Scientist: Which surface of the target does this nanobody cover? The target is a DUF370 domain-containing protein from Acidaminococcaceae.

Target sequence: MYVHLGGGCLIRAAEIIGIFSVKDNKDFYKGLKNKDGKFYEAEDLSEGGVIDSIVLSQEKIYLSAVSASTLQKRINQKLIYHNGGNNG

Starting nanobody: QVQLQESGGGLVQPGGSLRLSCAASGFTISEYLMYWVRQAPEKGLEWVSTINPGDGSTYYKESVKGRFTVSRDNAKNTLYLQMNSLKPEDAAQYYCATIGRKSLLPRRAYRGQGTQVTVSS

Colleague: It covers a helix bearing target Asp27 and Phe28, strands bearing Ile17, Phe20 and Leu56, and loops around Tyr40 and Gln58. Numbering runs sequentially along each chain, with no antibody scheme. The structures and all effects on binding are computed, so treat them as plausible estimates rather than measurements.

Scientist: What happens with the binder swaps Asn52Leu in CDR2 and Arg108Tyr in CDR3?

Colleague: They are expected to hurt badly. In the starting design, Asn52 grazes target Gly31, Lys33 and Tyr40, while Arg108 brushes target Gln58 and Glu59. The variant cannot be placed reliably on the target, so its contacts offer no explanation. The starting design remains the current lead.

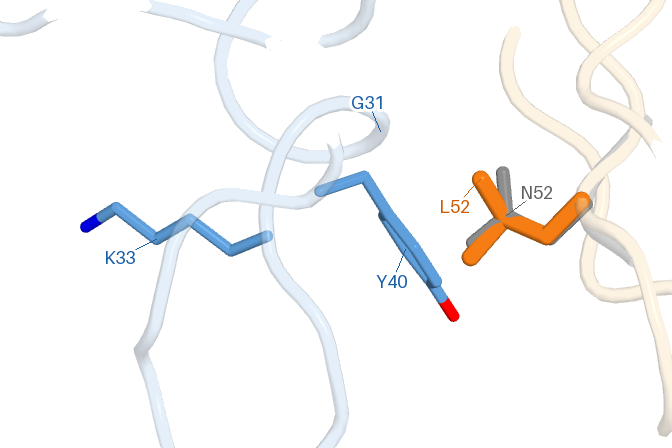
Asn52Leu overlaid on the earlier pose near target Gly31, Lys33 and Tyr40, with the old side chain gray, the new one orange and target residues blue. In every panel, a dashed line is a polar contact in that particular model; some don't hold up in repeat predictions, and the text doesn't count them.

Scientist: And Ala109Leu, in CDR3?

Colleague: That is expected to help, and it becomes the current lead. Alanine rests against target Gln58 and makes a backbone-to-backbone hydrogen bond with it. Leucine keeps both contacts and also reaches target Ile17, so covering that hydrophobic side chain probably explains the gain. Elsewhere, binder Leu33 meets target Glu41, and binder Asp55 loses its salt bridge to target Lys35.

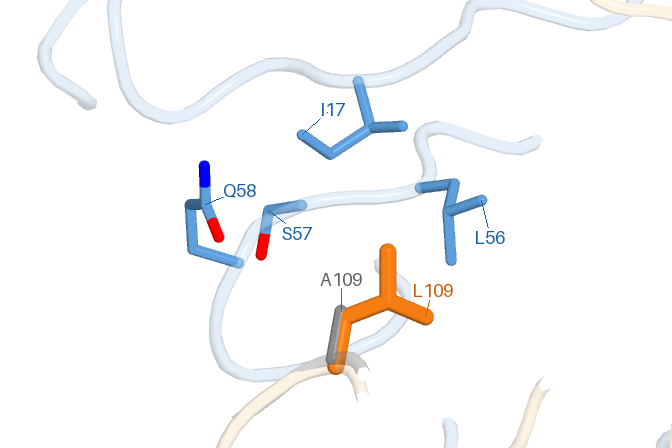
Ala109Leu beside target Ile17, Leu56, Ser57 and Gln58.

Scientist: How about Pro53Leu in CDR2 with Arg107Val in CDR3?

Colleague: The pair is expected to hurt. Leucine sits against target Tyr40 as proline does, and valine, like arginine in the current lead, only skims target Glu59. Binder Arg101 even gains a salt bridge to target Glu41, so the contacts don't explain the decline.

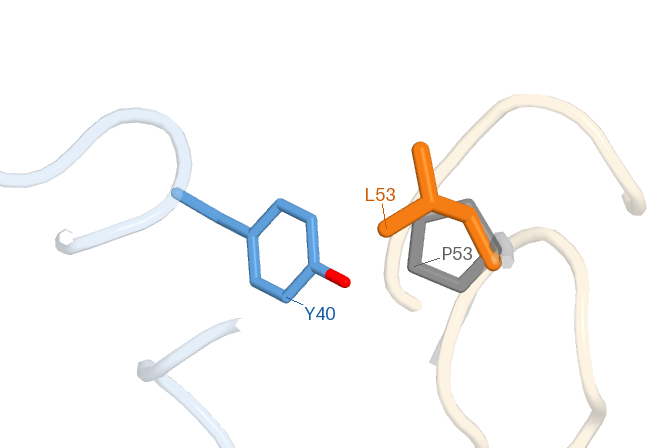
Pro53Leu next to target Tyr40.

Scientist: What does Tyr35Ile do in CDR1?

Colleague: Little change is expected, and the current lead stands. Tyrosine leans on target Phe28, whereas the shorter isoleucine has no lasting contact. New packing of binder Leu45 on target Ile17 and binder Leu109 on target Leu56 may compensate.

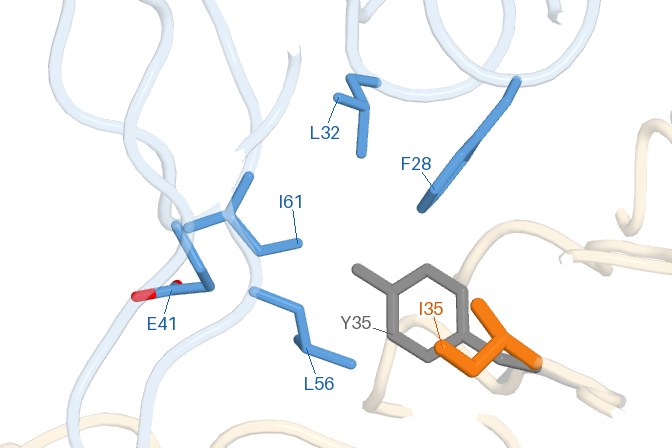
Tyr35Ile among target Phe28, Leu32, Glu41, Leu56 and Ile61.

Scientist: Suppose Thr50Ile in CDR2 comes with Ile99Trp in CDR3.

Colleague: Predicted binding stays about level, so neither is kept. Ile50 presses on target Phe28 and Gly31, where threonine hardly reaches Phe28. Trp99 retains isoleucine's contacts with target Lys60 and Ile61, adding Leu56 and a hydrogen bond to the Ser57 backbone. However, binder Leu109 comes away from target Ile17, which may offset those additions.

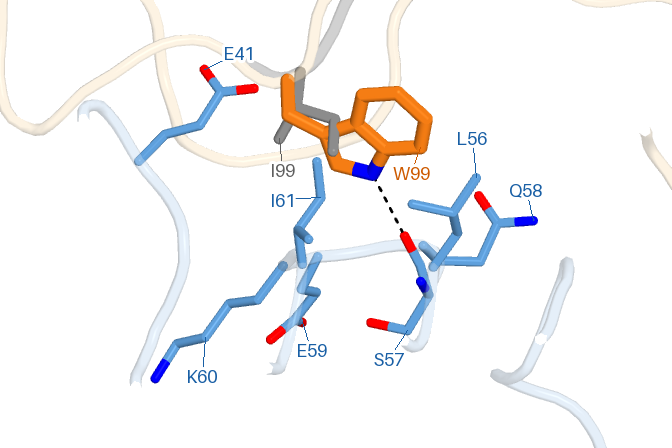
Ile99Trp with target Glu41 and the stretch from Leu56 to Ile61.

Scientist: What about Asn52Tyr alone?

Colleague: It is expected to hurt a great deal. In place of asparagine's light contacts, tyrosine lies against target Gly31 and Tyr40 and hydrogen-bonds to the backbone of Gly31 and Lys33. Those gains don't account for the outcome. Since the variant containing Leu52 also fares badly, this position may suit a small polar residue.

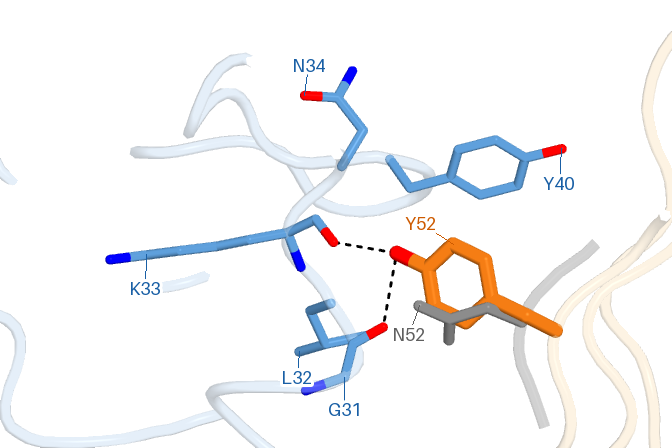
Asn52Tyr near target Gly31, Lys33 and Tyr40.

Scientist: And Pro53Ala together with Arg101Gln in CDR3?

Colleague: This variant is expected to hurt. Proline's packing against target Tyr40 and arginine's against target Glu41 both fade to glancing contacts. Losing the proline ring could matter, as could removing a positive charge near glutamate, but the two effects can't be separated.

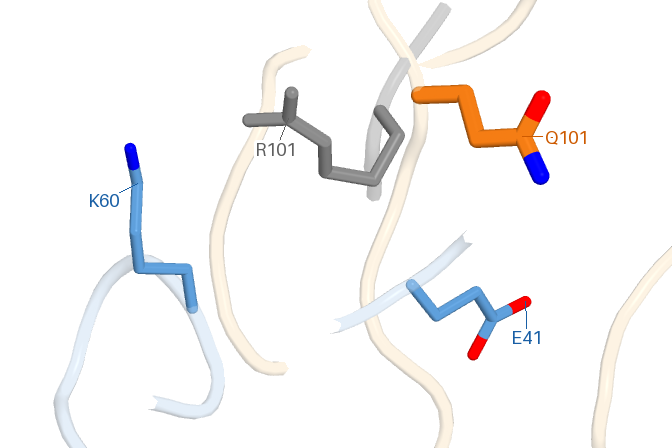
Arg101Gln beside target Glu41 and Lys60.

Scientist: How does Thr50Glu with Arg107Ser fare?

Colleague: Together they are expected to hurt severely. Glu50 makes fuller contact than threonine, against target Phe28 and Gly31, and Ser107 turns a faint touch on target Glu59 into a hydrogen bond to its backbone. One possible cost is placing a carboxylate against a nonpolar patch, near the negatively charged target Asp27.

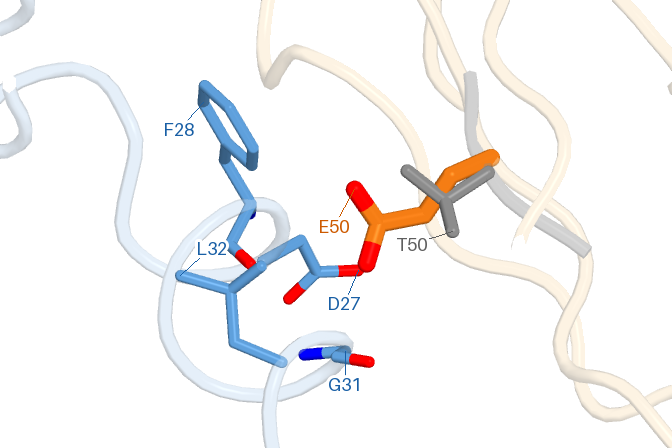
Thr50Glu with target Asp27, Phe28, Gly31 and Leu32.

Scientist: What of Ile99Met with Arg107Pro?

Colleague: These are expected to help, and both join Leu109 in the current lead. Isoleucine contacts target Lys60 and Ile61, while the flexible methionine lies along Glu41, Glu59 and Lys60, perhaps against their nonpolar stems. Proline only brushes target Glu59, as arginine does, so any contribution might come from stiffening CDR3. Neither swap can take the credit alone.

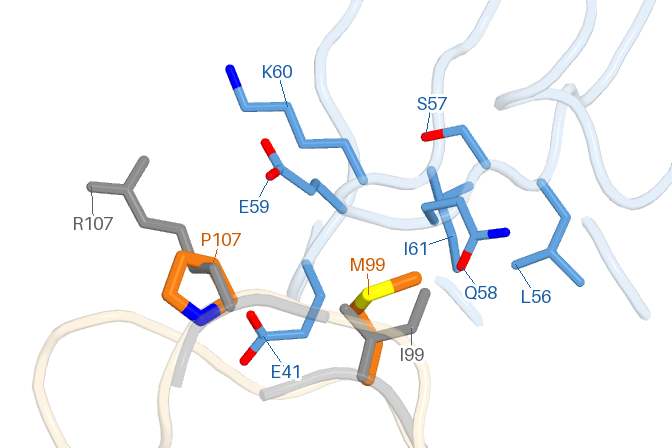
Ile99Met and Arg107Pro with target Glu41 and Leu56 through Ile61.

Scientist: Take Tyr59His in CDR2 with Leu109Pro.

Colleague: That combination is expected to hurt greatly, and the binder shifts on the target. Tyr59 lies across target Asp27, Lys30 and Gly31, but histidine ends up at Phe39. Leu109 in the current lead touches target Ile17 and Leu56 and hydrogen-bonds to the Gln58 backbone, while proline holds no stable contact. Proline's lack of a backbone NH may contribute.

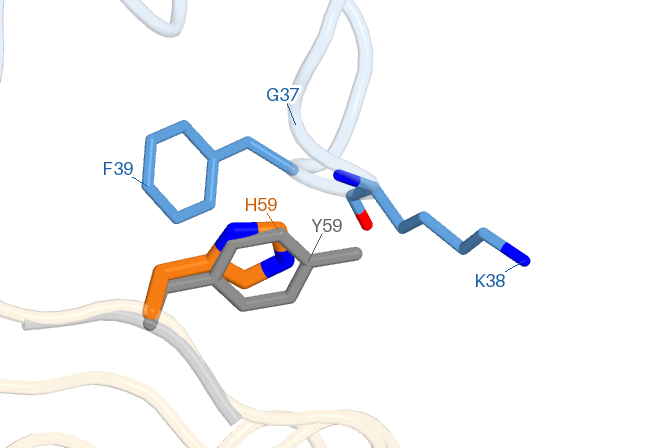
Tyr59His near target Gly37, Lys38 and Phe39, with the old binder overlaid on the new pose.

Scientist: What about Arg101Asn and Leu109Phe?

Colleague: They are expected to help, and the current lead takes both. Asn101 gives up arginine's contact with target Glu41. Phe109 keeps the backbone hydrogen bond and the packing against target Ile17 and Leu56, and also rests on Gln58. A broad ring plausibly covers this patch better, though the pairing leaves each swap's share open.

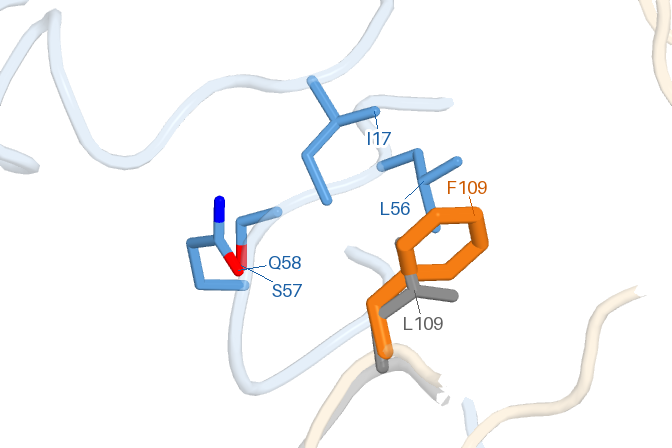
Leu109Phe beside target Ile17, Leu56, Ser57 and Gln58.

Scientist: And Phe109Met by itself?

Colleague: Methionine is expected to hurt. It preserves the backbone bond and still reaches target Ile17 and Leu56, but loses the packing against Gln58. Binder Met99 picks up target Leu56 and Ile61 without making up the difference. This single swap suggests that phenylalanine's shape matters beyond simply being hydrophobic.

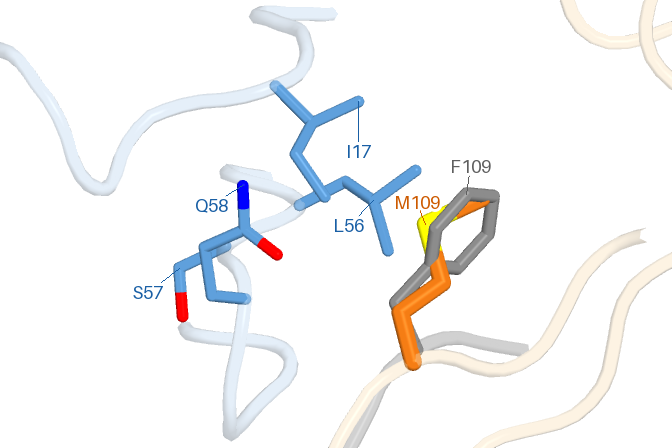
Phe109Met with target Ile17, Leu56, Ser57 and Gln58.

Scientist: What does Tyr35Asn do?

Colleague: It is expected to hurt. In the current lead, Tyr35 nestles against target Phe28 and Leu32 and hydrogen-bonds to Glu41, whereas asparagine merely grazes Phe28. Isoleucine is tolerated here in an earlier lead, so either hydrophobic bulk is what counts or tyrosine matters more with its present contacts.

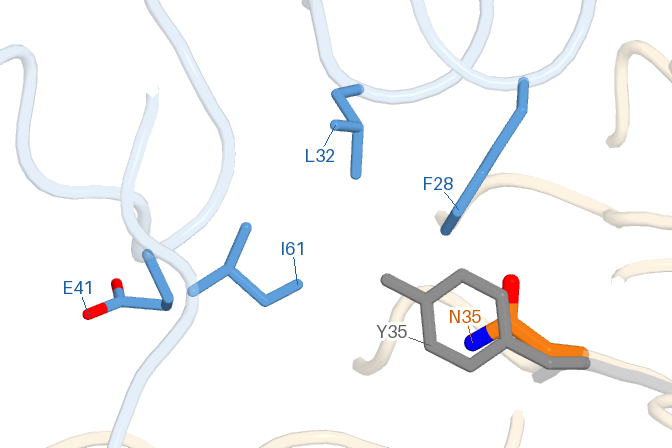
Tyr35Asn among target Phe28, Leu32, Glu41 and Ile61.

Scientist: How about Met99Ser with Phe109Ala?

Colleague: Those are expected to hurt heavily. Ser99 touches target Ile61 instead of Glu41, Glu59 and Lys60. Ala109 loses its hold on target Ile17, Leu56 and Gln58, including the backbone bond. Binder Tyr35 also parts from target Phe28 and Glu41, so shrinking both side chains seems to unsettle the wider interface.

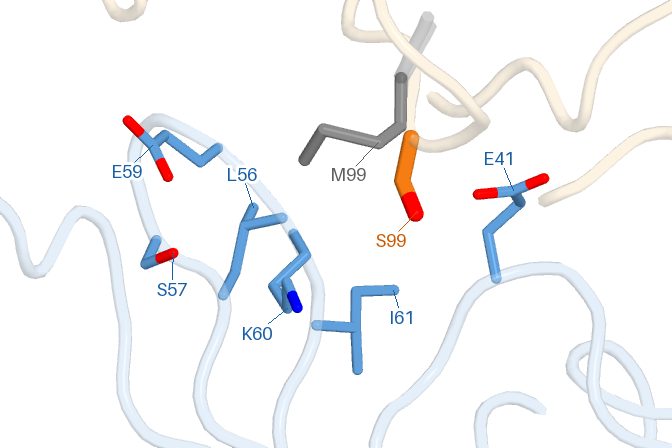
Met99Ser near target Glu41, Glu59, Lys60 and Ile61.

Scientist: And Pro53Tyr with Phe109His?

Colleague: This pairing is expected to hurt. Tyr53 loses proline's contact with target Tyr40, and binder Tyr35 again separates from target Phe28 and Glu41. His109 keeps all of phenylalanine's contacts, although its more polar ring may suit target Ile17 and Leu56 less well. Either swap could be responsible.

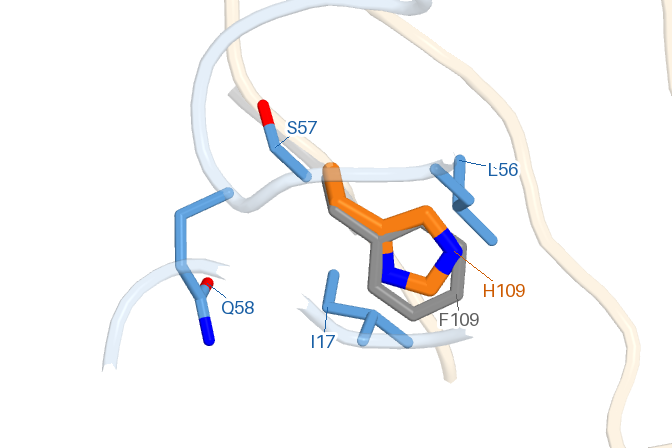
Phe109His beside target Ile17, Leu56, Ser57 and Gln58.

Scientist: What comes of Met99Tyr with Pro107His?

Colleague: They are expected neither to help nor to hurt appreciably, so the current lead stays. Tyr99 keeps methionine's partners and adds target Leu56, Ile61 and a hydrogen bond to the Ser57 backbone. His107, like proline, scarcely meets target Glu59. Binder Phe109 loses target Leu56, which suggests, as with Trp99, that a large ring at 99 competes with residue 109 for the same surface.

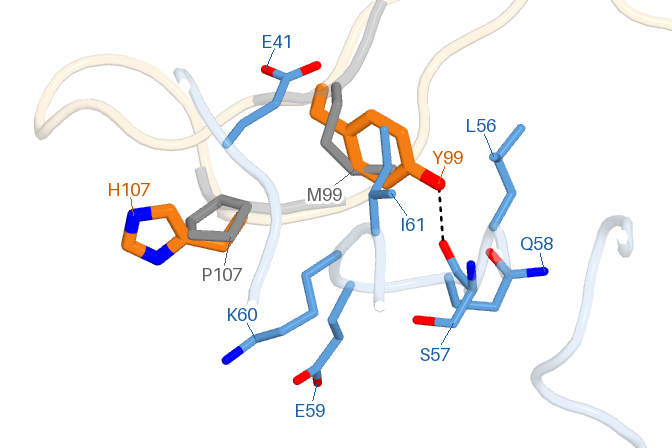
Met99Tyr and Pro107His with target Glu41 and Leu56 through Ile61.

Scientist: What about Thr50Val with Tyr59Leu?

Colleague: They are expected to hurt sharply. In the current lead, Thr50 lightly touches target Phe28, and Tyr59 covers target Asp27, Lys30 and Gly31. The variant has no trustworthy placement to compare. Removing the ring from that helix is a possible cause, but Tyr59 is never changed alone.

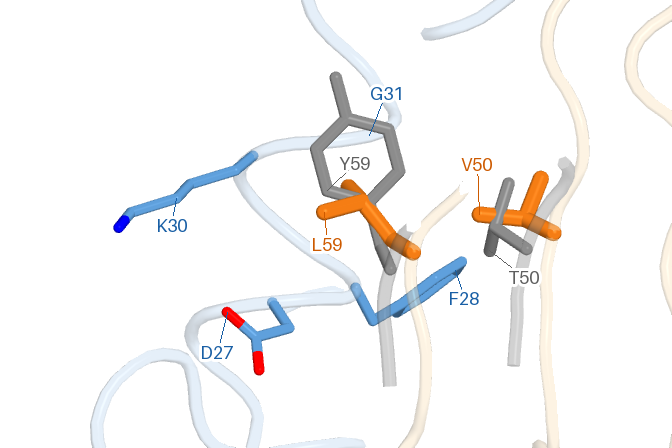
Tyr59Leu and Thr50Val with target Asp27, Phe28, Lys30 and Gly31.

Scientist: Which design comes out best overall?

Colleague: The one carrying Ile99Met, Arg101Asn, Arg107Pro and Ala109Phe relative to the start, all in CDR3. It is predicted to bind far better than the starting nanobody, and its interface is modelled with confidence.

Final sequence: QVQLQESGGGLVQPGGSLRLSCAASGFTISEYLMYWVRQAPEKGLEWVSTINPGDGSTYYKESVKGRFTVSRDNAKNTLYLQMNSLKPEDAAQYYCATMGNKSLLPPRFYRGQGTQVTVSS

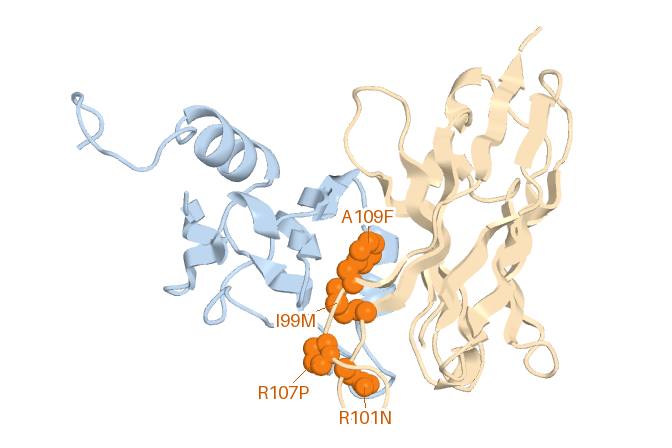
The whole final complex, with the target pale blue, the binder pale orange and side chains that differ from the start as orange spheres.

Scientist: So what does this target want from a binder?

Colleague: The predictions favor a large hydrophobic side chain at binder position 109, with phenylalanine the best of those tried, covering target Ile17 and Leu56 while the backbone bonds to Gln58. They favor Met99 along target Glu41, Glu59 and Lys60, in combination with binder Pro107. Variants with aromatic rings at 99 make more contacts for no clear gain, and arginine appears unnecessary at binder positions 101 and 107.

The rest of the modelled interface relies on original residues. Binder Tyr35, Trp47 and Tyr59 lay aromatic rings against the target helix, binder Leu33 and Pro53 meet target Tyr40, and binder Lys65 forms a salt bridge with target Asp27.

Single swaps argue against tyrosine at binder position 52, asparagine at 35 and methionine in place of Phe109. Less directly, paired swaps argue against glutamate at 50, replacing Pro53 or Tyr59, proline or histidine at 109, and shrinking 99 and 109 together.